Interviewer: How does an antibody grip a surface where positive and negative charges sit side by side, mixed with small hydrophobic patches and exposed backbone?

Designer: It has to match shape and charge locally. That is the problem posed by these helices and loops on an SCP domain-containing protein from Betaproteobacteria. All structures and binding effects discussed here are computed, not measured in an experiment.

Interviewer: The target sequence is: MNHRIAPVTLAFFSAIAVAQDRPRSADEQLIRMVNAYRVEQGLNPVASSPSLTQVAVDHVKDLERMPPNGQCNNHSWSSAGDWTSCCYTADHAQARCMWDKPREITGGVYRGNGYEIAHHGSGVTPETALRGWQSSSGHNSVIVNNGKWADVHWKAIGAAVSEHYAVVWFGKEADPAIGR

The starting antibody Fv is: VH: EVQLQQSGPELVQPGASVKISCKTSGYSSDYYNYHWVKQSHGKSLEWIGGILRYSGITSYKQSFKDKATLTVDKSSSTAYMELNSLTSEDSAVYYCATNRHRYWGQGTLVTVSA VL: DILLTQSPAILSVSPGERVSFSCRASQSIGNYLHWFQQRINGSPRLLIEYADKLQSGIPSRFSGSGSGTDFTLTINSVESEDIADYYCQQTNQLPLTFGSGTKLEIK

Co-folded model of the target and the binder:
């Protein structure tokens, strides 16, 4: 059994940024790792959703540029982008803000509710984010469908990773954009 | 403040194609997804389709699926709509707008001459 | 497709009057109904989002109400700059659709 101490890579600062686009590899890796964890726990993998990944990408960009503070946790959205802002508080009083984001962000392509788990740290990677969620019973319950999530069947998953944040979005409806 | 700047008017013959551009400028120009809207002279607004800039997912009204092709150049924050096989029925003003329709381009007049 | 029926097609009023624009959806669309103003030779301008959310920079004389199938845009005291066409739009489902519009004229 190997324990990799993955000294990963620090970002390559020298190069001219090759394309302006965010690298997709970490986003895809996070989805694969979450699904591998689900399979290890006896669950089916969740289909990768381009729609929910769009939501995830927009959210990590917002979190990096407009970090929430005070009562507003990392499910919050600022007023700086093309979406409805909200201050998401620990009591989940603004749950509709989260549920409505997939429809709002995708312009109606994904009409189901969305459900987010979020991670904040320095030097975030898919591995550090997943470890953080596994060690938190609330986040772990979302991933592996136990506790109050026991009767939920995820049909769509999206993810995004940035320098200080990672988010995963789950949905109960299949993504109609897959295969289209 | 965000601005959408469209390419200029087009006068074309039937059967031609046109490609209209829509460049987003301003702070956070990389947040925006795009919709395109047709307005024939003296008529209401008609949604053509939309595109999500990161994923490239497109959606089209059925009547435009074979008429319009939506693309985005992420590096320049420029959305494009190509209209093919133009007929006089395609003469209209075409708008781009952000996903929530808070920001609109100035419109591009396409005239298909007989 | 969801049909949005706007009535009347033309509203002709004097300055200072209160005016209401009607938009009726062919099926329930919750609050996913938005109102736009389009002045002659201008681009559409978002006035009201989600039935009743007045947009930044829009005068407070504009308001919106309704849910489900019946929606109203109101101008409490019409001004000459309000001469325009007014459109409703639904975003409850694809394809997105607009109403046929109501033209506001000032007597």
């Amino acid at each position: 059994m190997n324990h990799r101490i993955a000294p990963v890579t620090l970002a390559f600062f020298s190069a001219i940024a090759v394309a302006q686009d965010r690298p997709r590899s970490a986003d895809e890796q996070l989805i694969r790792m979450v699904n591998a964890y689900r399979v290890e726990q006896g669950l089916n993998p969740v289909a990768s959703s381009p729609s929910l990944t769009q939501v995830a990408v927009d959210h990590v960009k917002d979190l990096e540029r407009m970090p929430p503070n005070g009562q507003c946790n990392n499910h919050s959205w600022s007023s700086a982008g093309d979406w409805t802002s909200c201050c998401y508080t620990a009591d989940h009083a603004q749950a509709r803000c989260m549920w409505d984001k997939p429809r709002e962000i995708t312009g109606g392509v994904y009409r189901g509710n969305g459900y987010e788990i979020a991670h904040h740290g320095s030097g975030v990677t898919p591995e550090t984010a997943l470890r953080g969620w596994q060690s938190s019973s609330g986040h772990n319950s979302v991933i592996v469908n136990n506790g109050k999530w026991a009767d939920v069947h995820w049909k769509a998953i999206g993810a995004a990773v940035s320098e200080h944040y990672a988010v995963v979005w789950f949905g109960k409806e299949a993504d109609p954009a897959i295969g289209r | 403040e965000v601005q959408l700047q469209q390419s200029g008017p087009e006068l074309v013959q039937p059967g031609a194609s046109v490609k209209i551009s829509c460049k987003t400028s301003g702070y956070s120009s990389d947040y925006y997804n795009y919709h395109w809207v047709k307005q024939s002279h003296g008529k209401s607004l008609e949604w053509i389709g939309g595109i999500l800039r990161y994923s490239g997912i497109t959606s089209y009204k059925q009547s435009f699926k074979d008429k319009a092709t939506l693309t985005v150049d992420k590096s320049s924050s420029t959305a494009y709509m190509e209209l093919n096989s133009l007929t006089s029925e395609d003469s209209a003003v075409y708008y781009c707008a952000t996903n929530r329709h808070r920001y609109w381009g100035q419109g591009t007049l396409v005239t298909v001459s007989a | 497709d969801i049909l949005l029926t706007q009535s009347p097609a033309i509203l002709s009023v004097s300055p200072g009057e209160r005016v209401s624009f009607s938009c009726r959806a062919s099926q329930s669309i919750g609050n996913y109904l938005h109102w736009f103003q389009q002045r002659i030779n201008g681009s559409p301008r978002l006035l009201i989002e989600y039935a009743d959310k007045l947009q930044s920079g829009i005068p407070s004389r504009f308001s919106g109400s309704g849910s489900g199938t019946d929606f109203t845009l109101t101008i409490n005291s019409v001004e000459s700059e309000d001469i325009a066409d007014y459109y409703c739009q639904q975003t409850n489902q694809l394809p997105l659709t607009f109403g046929s519009g109501t033209k506001l004229e000032i007597k």

Numbering runs sequentially along each chain. Antibody residues carry VH or VL, and unlabelled residues belong to the target. Each design is compared with the parent sequence, the best so far. What happens with VH N33Q and VH Y54G?

Designer: VH N33 hydrogen-bonds to the I105 backbone, while VH Y54 bonds to D27 and Q54 and rests on V57. The pair is expected to reduce affinity sharply. No reliable complex emerges, so either the longer amide or the missing ring could be responsible.

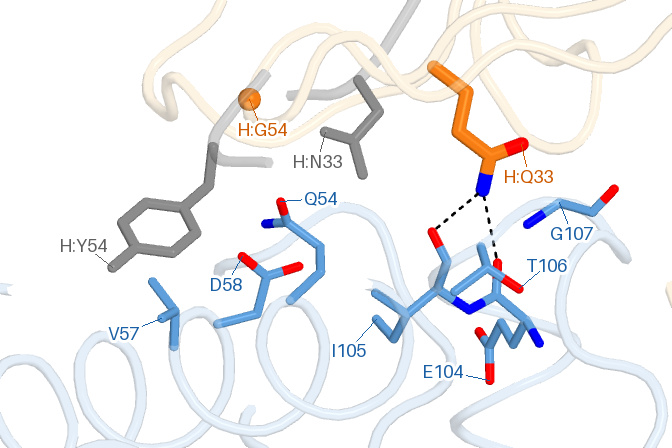
VH N33Q and VH Y54G near Q54, V57 and I105, with old side chains gray, new ones orange and target residues blue. Throughout, dashed lines are the polar contacts of just the one model drawn; the description keeps to bonds found in a majority of the models.

Interviewer: What about VH S28N?

Designer: This serine in CDR-H1 only grazes R65 and A80. Predicted affinity increases, and the mutation is kept. Asparagine hydrogen-bonds to R65 and the A80 backbone, probably because its amide reaches partners that the short hydroxyl cannot.

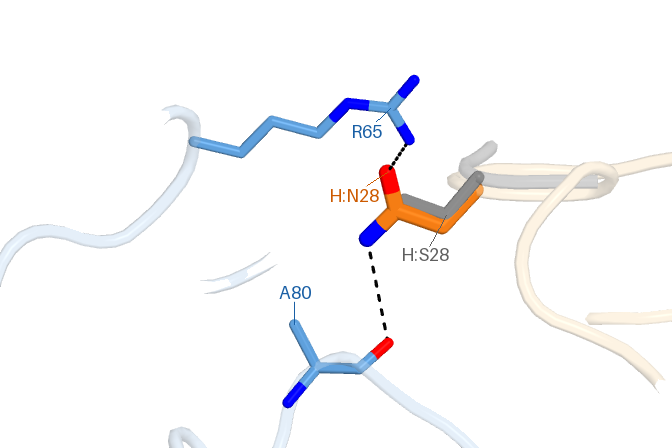
VH S28N with R65 and A80.

Interviewer: And VH R53Y with VH Y54N, in CDR-H2?

Designer: VH R53 sits near the like-charged K61, and VH Y54 lies against Q54, V57 and K61. This design scores far below the parent sequence. The new tyrosine bonds to Q54, D58 and K61, but the asparagine covers less of the helix, and VH L52 and VH S55 lose contact with Q54. Those losses may outweigh the added bonds.

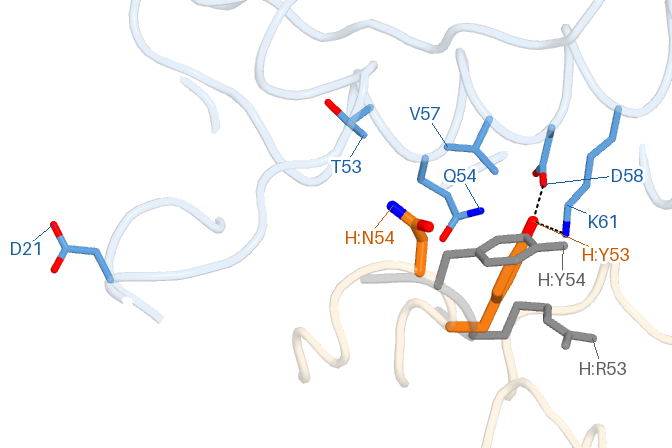
VH R53Y and VH Y54N with Q54, V57, D58 and K61.

Interviewer: How do VH T98R and VL Y50K fare?

Designer: Both positions are marginal contacts, VH T98 with D82 and VL Y50 with T84 and E104. The combination is predicted to be very harmful, and the model cannot place the antibody with confidence. Nearby acids might seem to invite positive charges, but these long side chains may not fit.

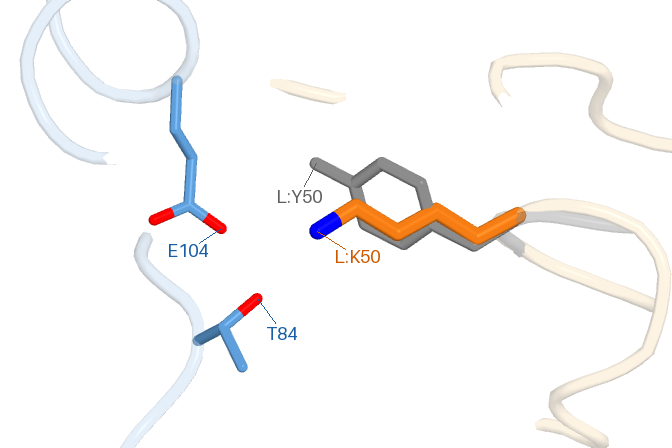
VL Y50K, laid onto the parent's pose, with T84 and E104.

Interviewer: Take VH Y31L together with VL L96Y.

Designer: VH Y31 lies against K61, R65, A80, G81 and W83, while VL L96 just brushes G107. The design is predicted to bind better, and both mutations carry forward. Leucine keeps that packing except at A80, and the new tyrosine hydrogen-bonds to the backbone of G107 and G108. Glycines leave their backbone accessible to a hydroxyl, though neither mutation can be credited separately.

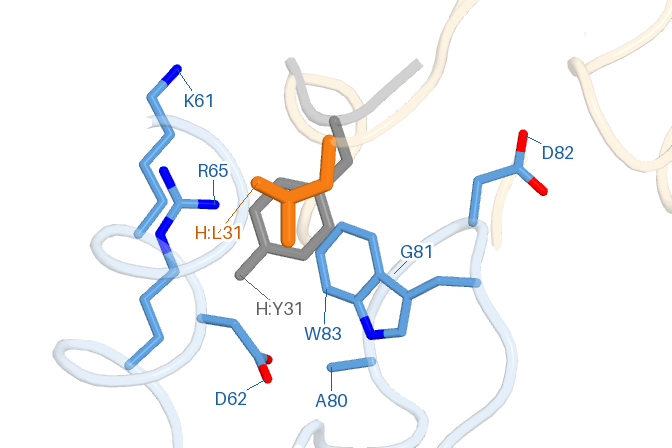
VH Y31L with K61, R65, A80, G81 and W83.

Interviewer: What does VH L52Y do?

Designer: The leucine nestles against Q54 and T106. Predicted affinity decreases steeply, with no dependable binding arrangement. I infer that this spot has too little room for an aromatic ring.

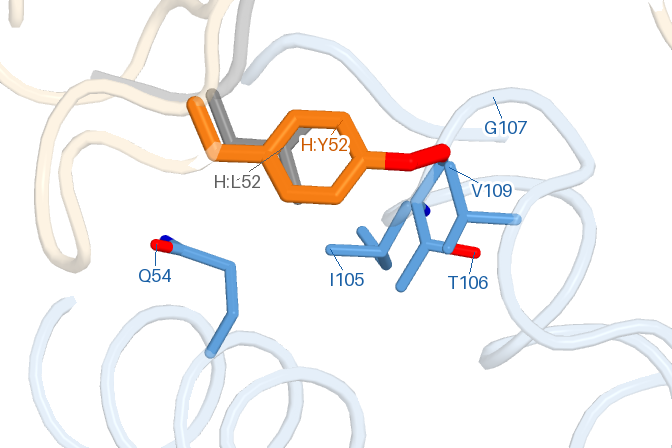
VH L52Y with Q54, T106 and G107.

Interviewer: And VH N33Y?

Designer: The asparagine supplies that hydrogen bond to the I105 backbone. Tyrosine is expected to reduce affinity greatly, and the placement of the antibody becomes uncertain. Together with the earlier glutamine design, this suggests that the position needs a short polar side chain.

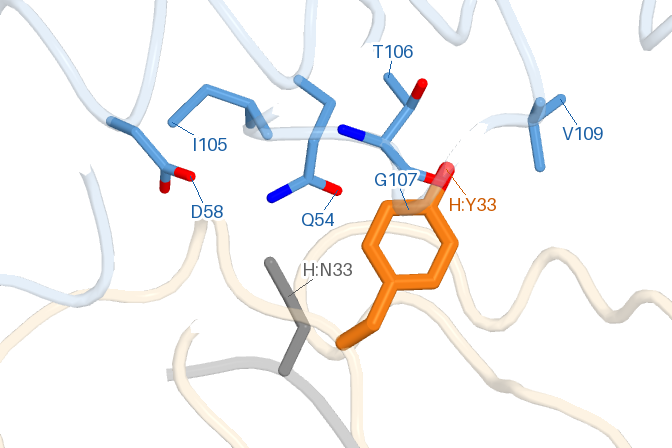
VH N33Y, laid onto the parent's pose, with I105, T106 and G107.

Interviewer: What about VH Y54L with VH I57M?

Designer: VH Y54 rests on V57, and VH I57 sits against P50, V109 and A177. The result scores well below the parent sequence. Leucine still touches V57 and engages Q54, but methionine leaves P50 and V109, contacting A177 and R180 instead. Hydrophobic character alone seems insufficient without the matching shape.

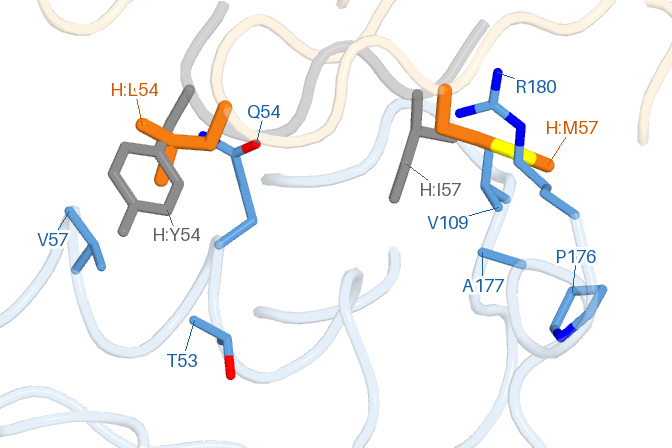
VH Y54L and VH I57M with Q54, V57, V109, A177 and R180.

Interviewer: Back in CDR-H1, how about VH N28I and VH D30W?

Designer: VH N28 bonds to R65 and the A80 backbone, and VH D30 forms salt bridges with K61 and R65. This design is predicted to bind much worse. Isoleucine merely leans on A80, and tryptophan hardly reaches R65. Removing polar partners from this basic patch is the likely cost.

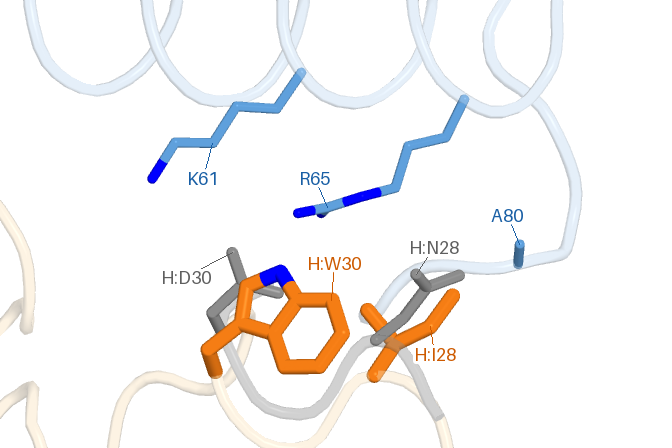
VH N28I and VH D30W with K61, R65 and A80.

Interviewer: What happens with VH I57L alone?

Designer: The isoleucine occupies the patch formed by P50, V109 and A177. Moving its branch point is predicted to be strongly harmful. Like methionine, leucine contacts A177 and R180 but gives up P50 and V109, and the bonds from VH S55 to Q54 disappear. Branching close to the backbone apparently suits this patch.

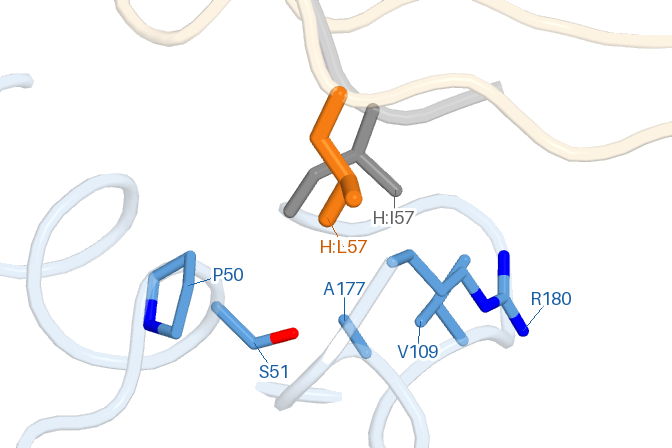
VH I57L with P50, V109, A177 and R180.

Interviewer: And VH D30E?

Designer: The aspartate pairs with both K61 and R65. Predicted affinity decreases substantially. Glutamate keeps the R65 salt bridge but misses K61, and VH L31 loses touch with G81. The charge is unchanged, so the extra length probably spoils the local geometry.

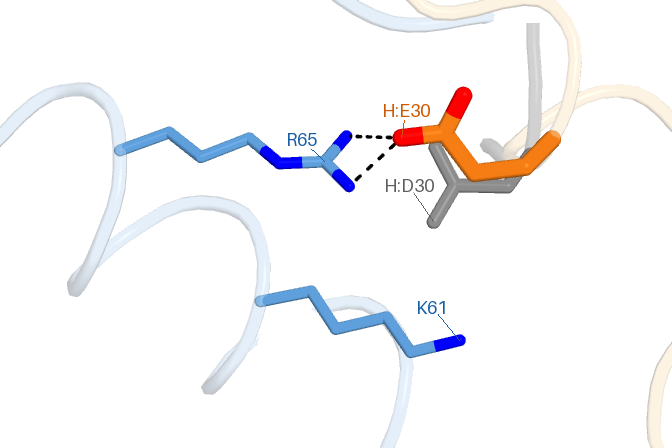
VH D30E with K61 and R65.

Interviewer: What comes of VH Y32F plus VH R100Y?

Designer: VH Y32 touches G81 and D82. VH R100, in CDR-H3, lies along D82 and W83 and hydrogen-bonds to both. The pair is predicted to be harmless but no improvement, so the parent sequence stays. Phenylalanine preserves the ring contacts, while the new tyrosine turns to E104. Fresh bonds to D82 from VH N33 and VH N99 may compensate for the arginine.

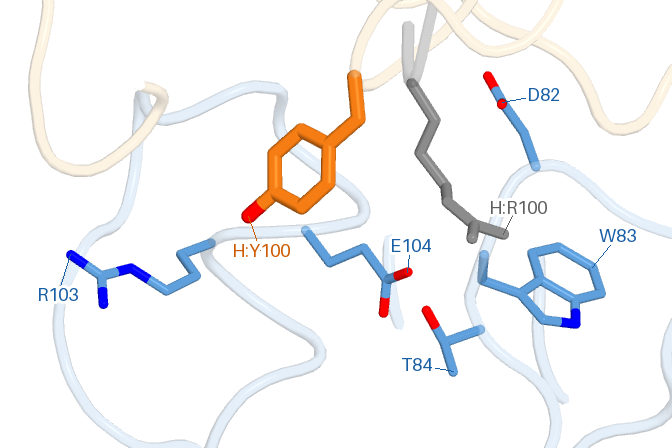
VH R100Y with D82, W83 and E104.

Interviewer: Suppose VH H35D accompanies VH L52Y.

Designer: VH H35 has only a glancing contact with G107, and VH L52 meets Q54 and T106. The design scores far below the parent sequence and yields no trustworthy complex. VH L52Y does that by itself, so we learn only that the aspartate does not rescue it.

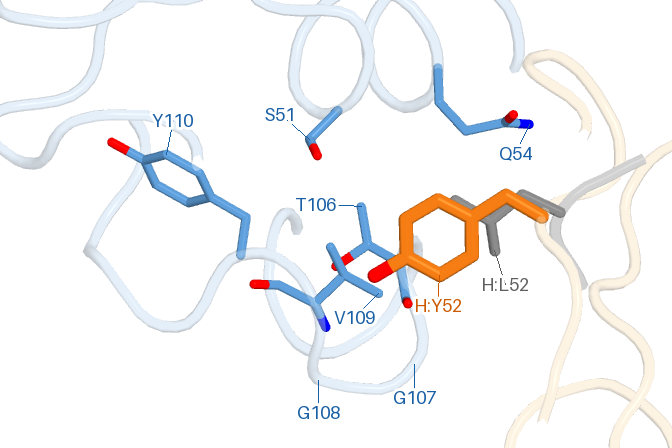
VH L52Y, laid onto the parent's pose, with Q54, T106 and G107.

Interviewer: How about VH N28Y with VL N92D?

Designer: VH N28 bonds to R65 and A80, while VL N92, in CDR-L3, makes backbone hydrogen bonds with R103 and R111. The pair is expected to enhance affinity and joins the parent sequence. Tyrosine spreads across R65, A80, G81 and W83 and hydrogen-bonds to D62. Aspartate keeps the backbone bonds and adds salt bridges to both arginines. Broader packing and charge pairing could each contribute.

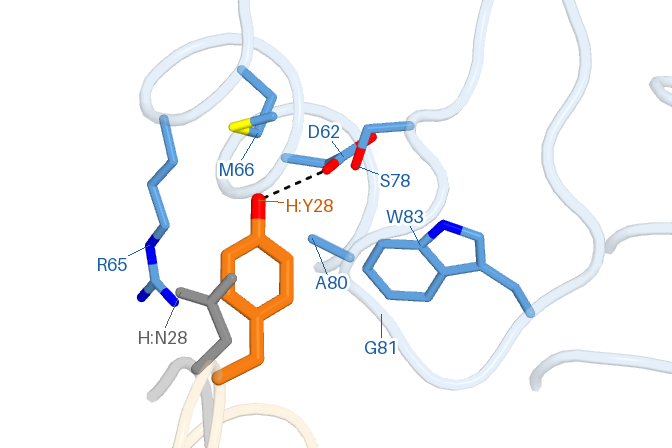
VH N28Y with D62, R65, A80, G81 and W83.

Interviewer: What about VH Y28G and VH R53P?

Designer: VH Y28 has the contacts just described, and VH R53 now forms a salt bridge with D58. The design is predicted to bind far worse. Glycine scarcely meets R65, proline scarcely meets Q54, and VH Y54 loses its backbone bond to Q54. Lost packing, lost charge pairing and a constrained loop are all plausible causes.

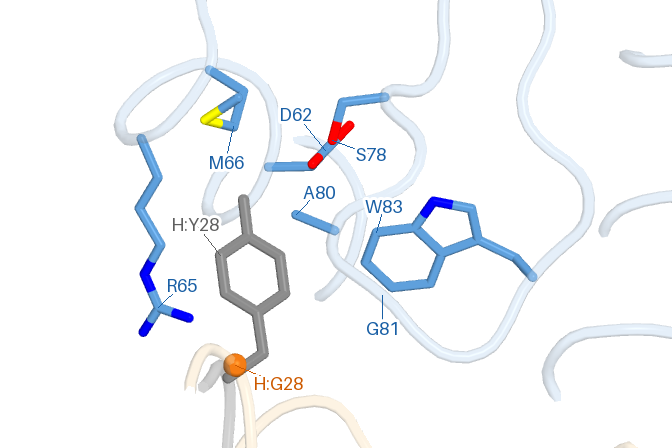
VH Y28G with D62, R65, A80 and W83.

Interviewer: And VH R100T with VL D92G?

Designer: VH R100 engages D82 and W83, and VL D92 pairs with R103 and R111. Predicted affinity is essentially unchanged, and neither mutation is adopted. Threonine gives up W83 but bonds to D82, as VH T98 now does too. Glycine retains the backbone bonds to both arginines. The salt bridges may be dispensable, or the gains at D82 may offset their loss.

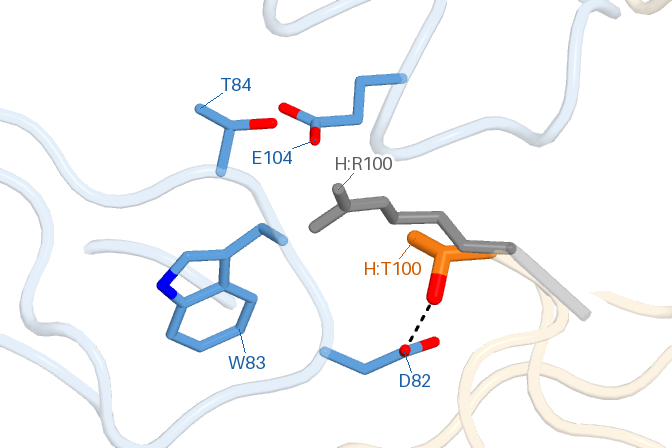
VH R100T with D82 and W83.

Interviewer: What do VH Y28V and VL D92N give?

Designer: The tyrosine spans the surface from D62 to W83, and the aspartate holds R103 and R111. This design scores below the parent sequence. Valine touches only R65, and asparagine keeps just the backbone bond to R111. Since the previous design tolerates losing those salt bridges, I suspect the missing ring, though the mutations are not separated.

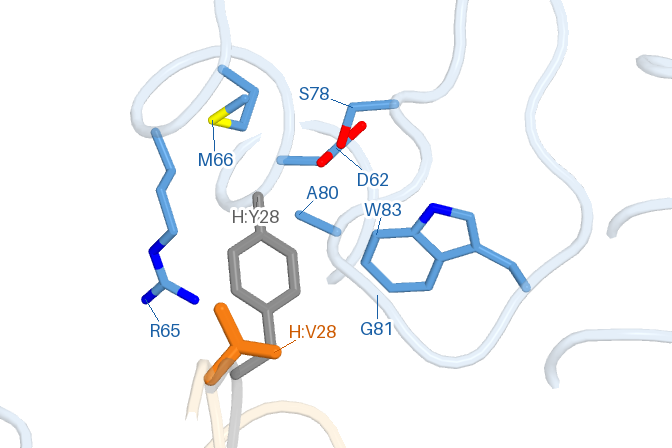
VH Y28V with D62, R65, A80 and W83.

Interviewer: Which design comes out best overall?

Designer: The one carrying VH S28Y, reached by way of asparagine, along with VH Y31L, VL N92D and VL L96Y. It is predicted to bind far better than the starting antibody, with a confidently modelled interface.

Its sequence is: VH: EVQLQQSGPELVQPGASVKISCKTSGYYSDLYNYHWVKQSHGKSLEWIGGILRYSGITSYKQSFKDKATLTVDKSSSTAYMELNSLTSEDSAVYYCATNRHRYWGQGTLVTVSA VL: DILLTQSPAILSVSPGERVSFSCRASQSIGNYLHWFQQRINGSPRLLIEYADKLQSGIPSRFSGSGSGTDFTLTINSVESEDIADYYCQQTDQLPYTFGSGTKLEIK

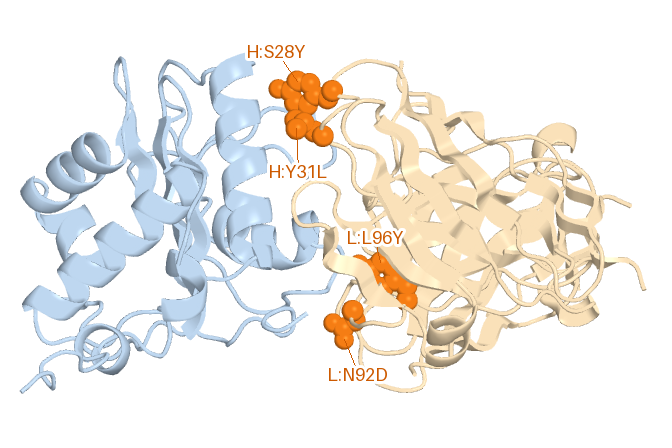
The final complex, with the target pale blue, the antibody pale orange and side chains that differ from the start as orange spheres.

Interviewer: So what does this target want from a binder?

Designer: Around D62, R65 and W83, the predictions favor a side chain at VH 28 with reach and hydrogen-bonding ability, with tyrosine in the best design. Beside it they favor a short acid at VH 30 facing R65, and they accept leucine at VH 31.

They also favor closely fitting residues: asparagine at VH 33 for the I105 backbone, leucine at VH 52 against Q54 and T106, and isoleucine at VH 57 on P50, V109 and A177. VH R53 and VH Y54 seem worth keeping against the helix, although neither is changed alone. VH N99 bonds to D82, E104 and I105 and is never varied.

On the light chain, the best design offers a tyrosine hydroxyl at VL 96 to the G107 backbone and an aspartate at VL 92 to R103 and R111. That charge may be optional, and VH 32 and VH 100 also appear tolerant.

The predictions argue against aromatic bulk at VH 33 or VH 52, stripping VH 28 down to a small nonpolar residue, and adding positive charges at VH 98 and VL 50 together. They also warn against assuming that similar residues are interchangeable, since VH D30E and VH I57L each carry a large predicted cost.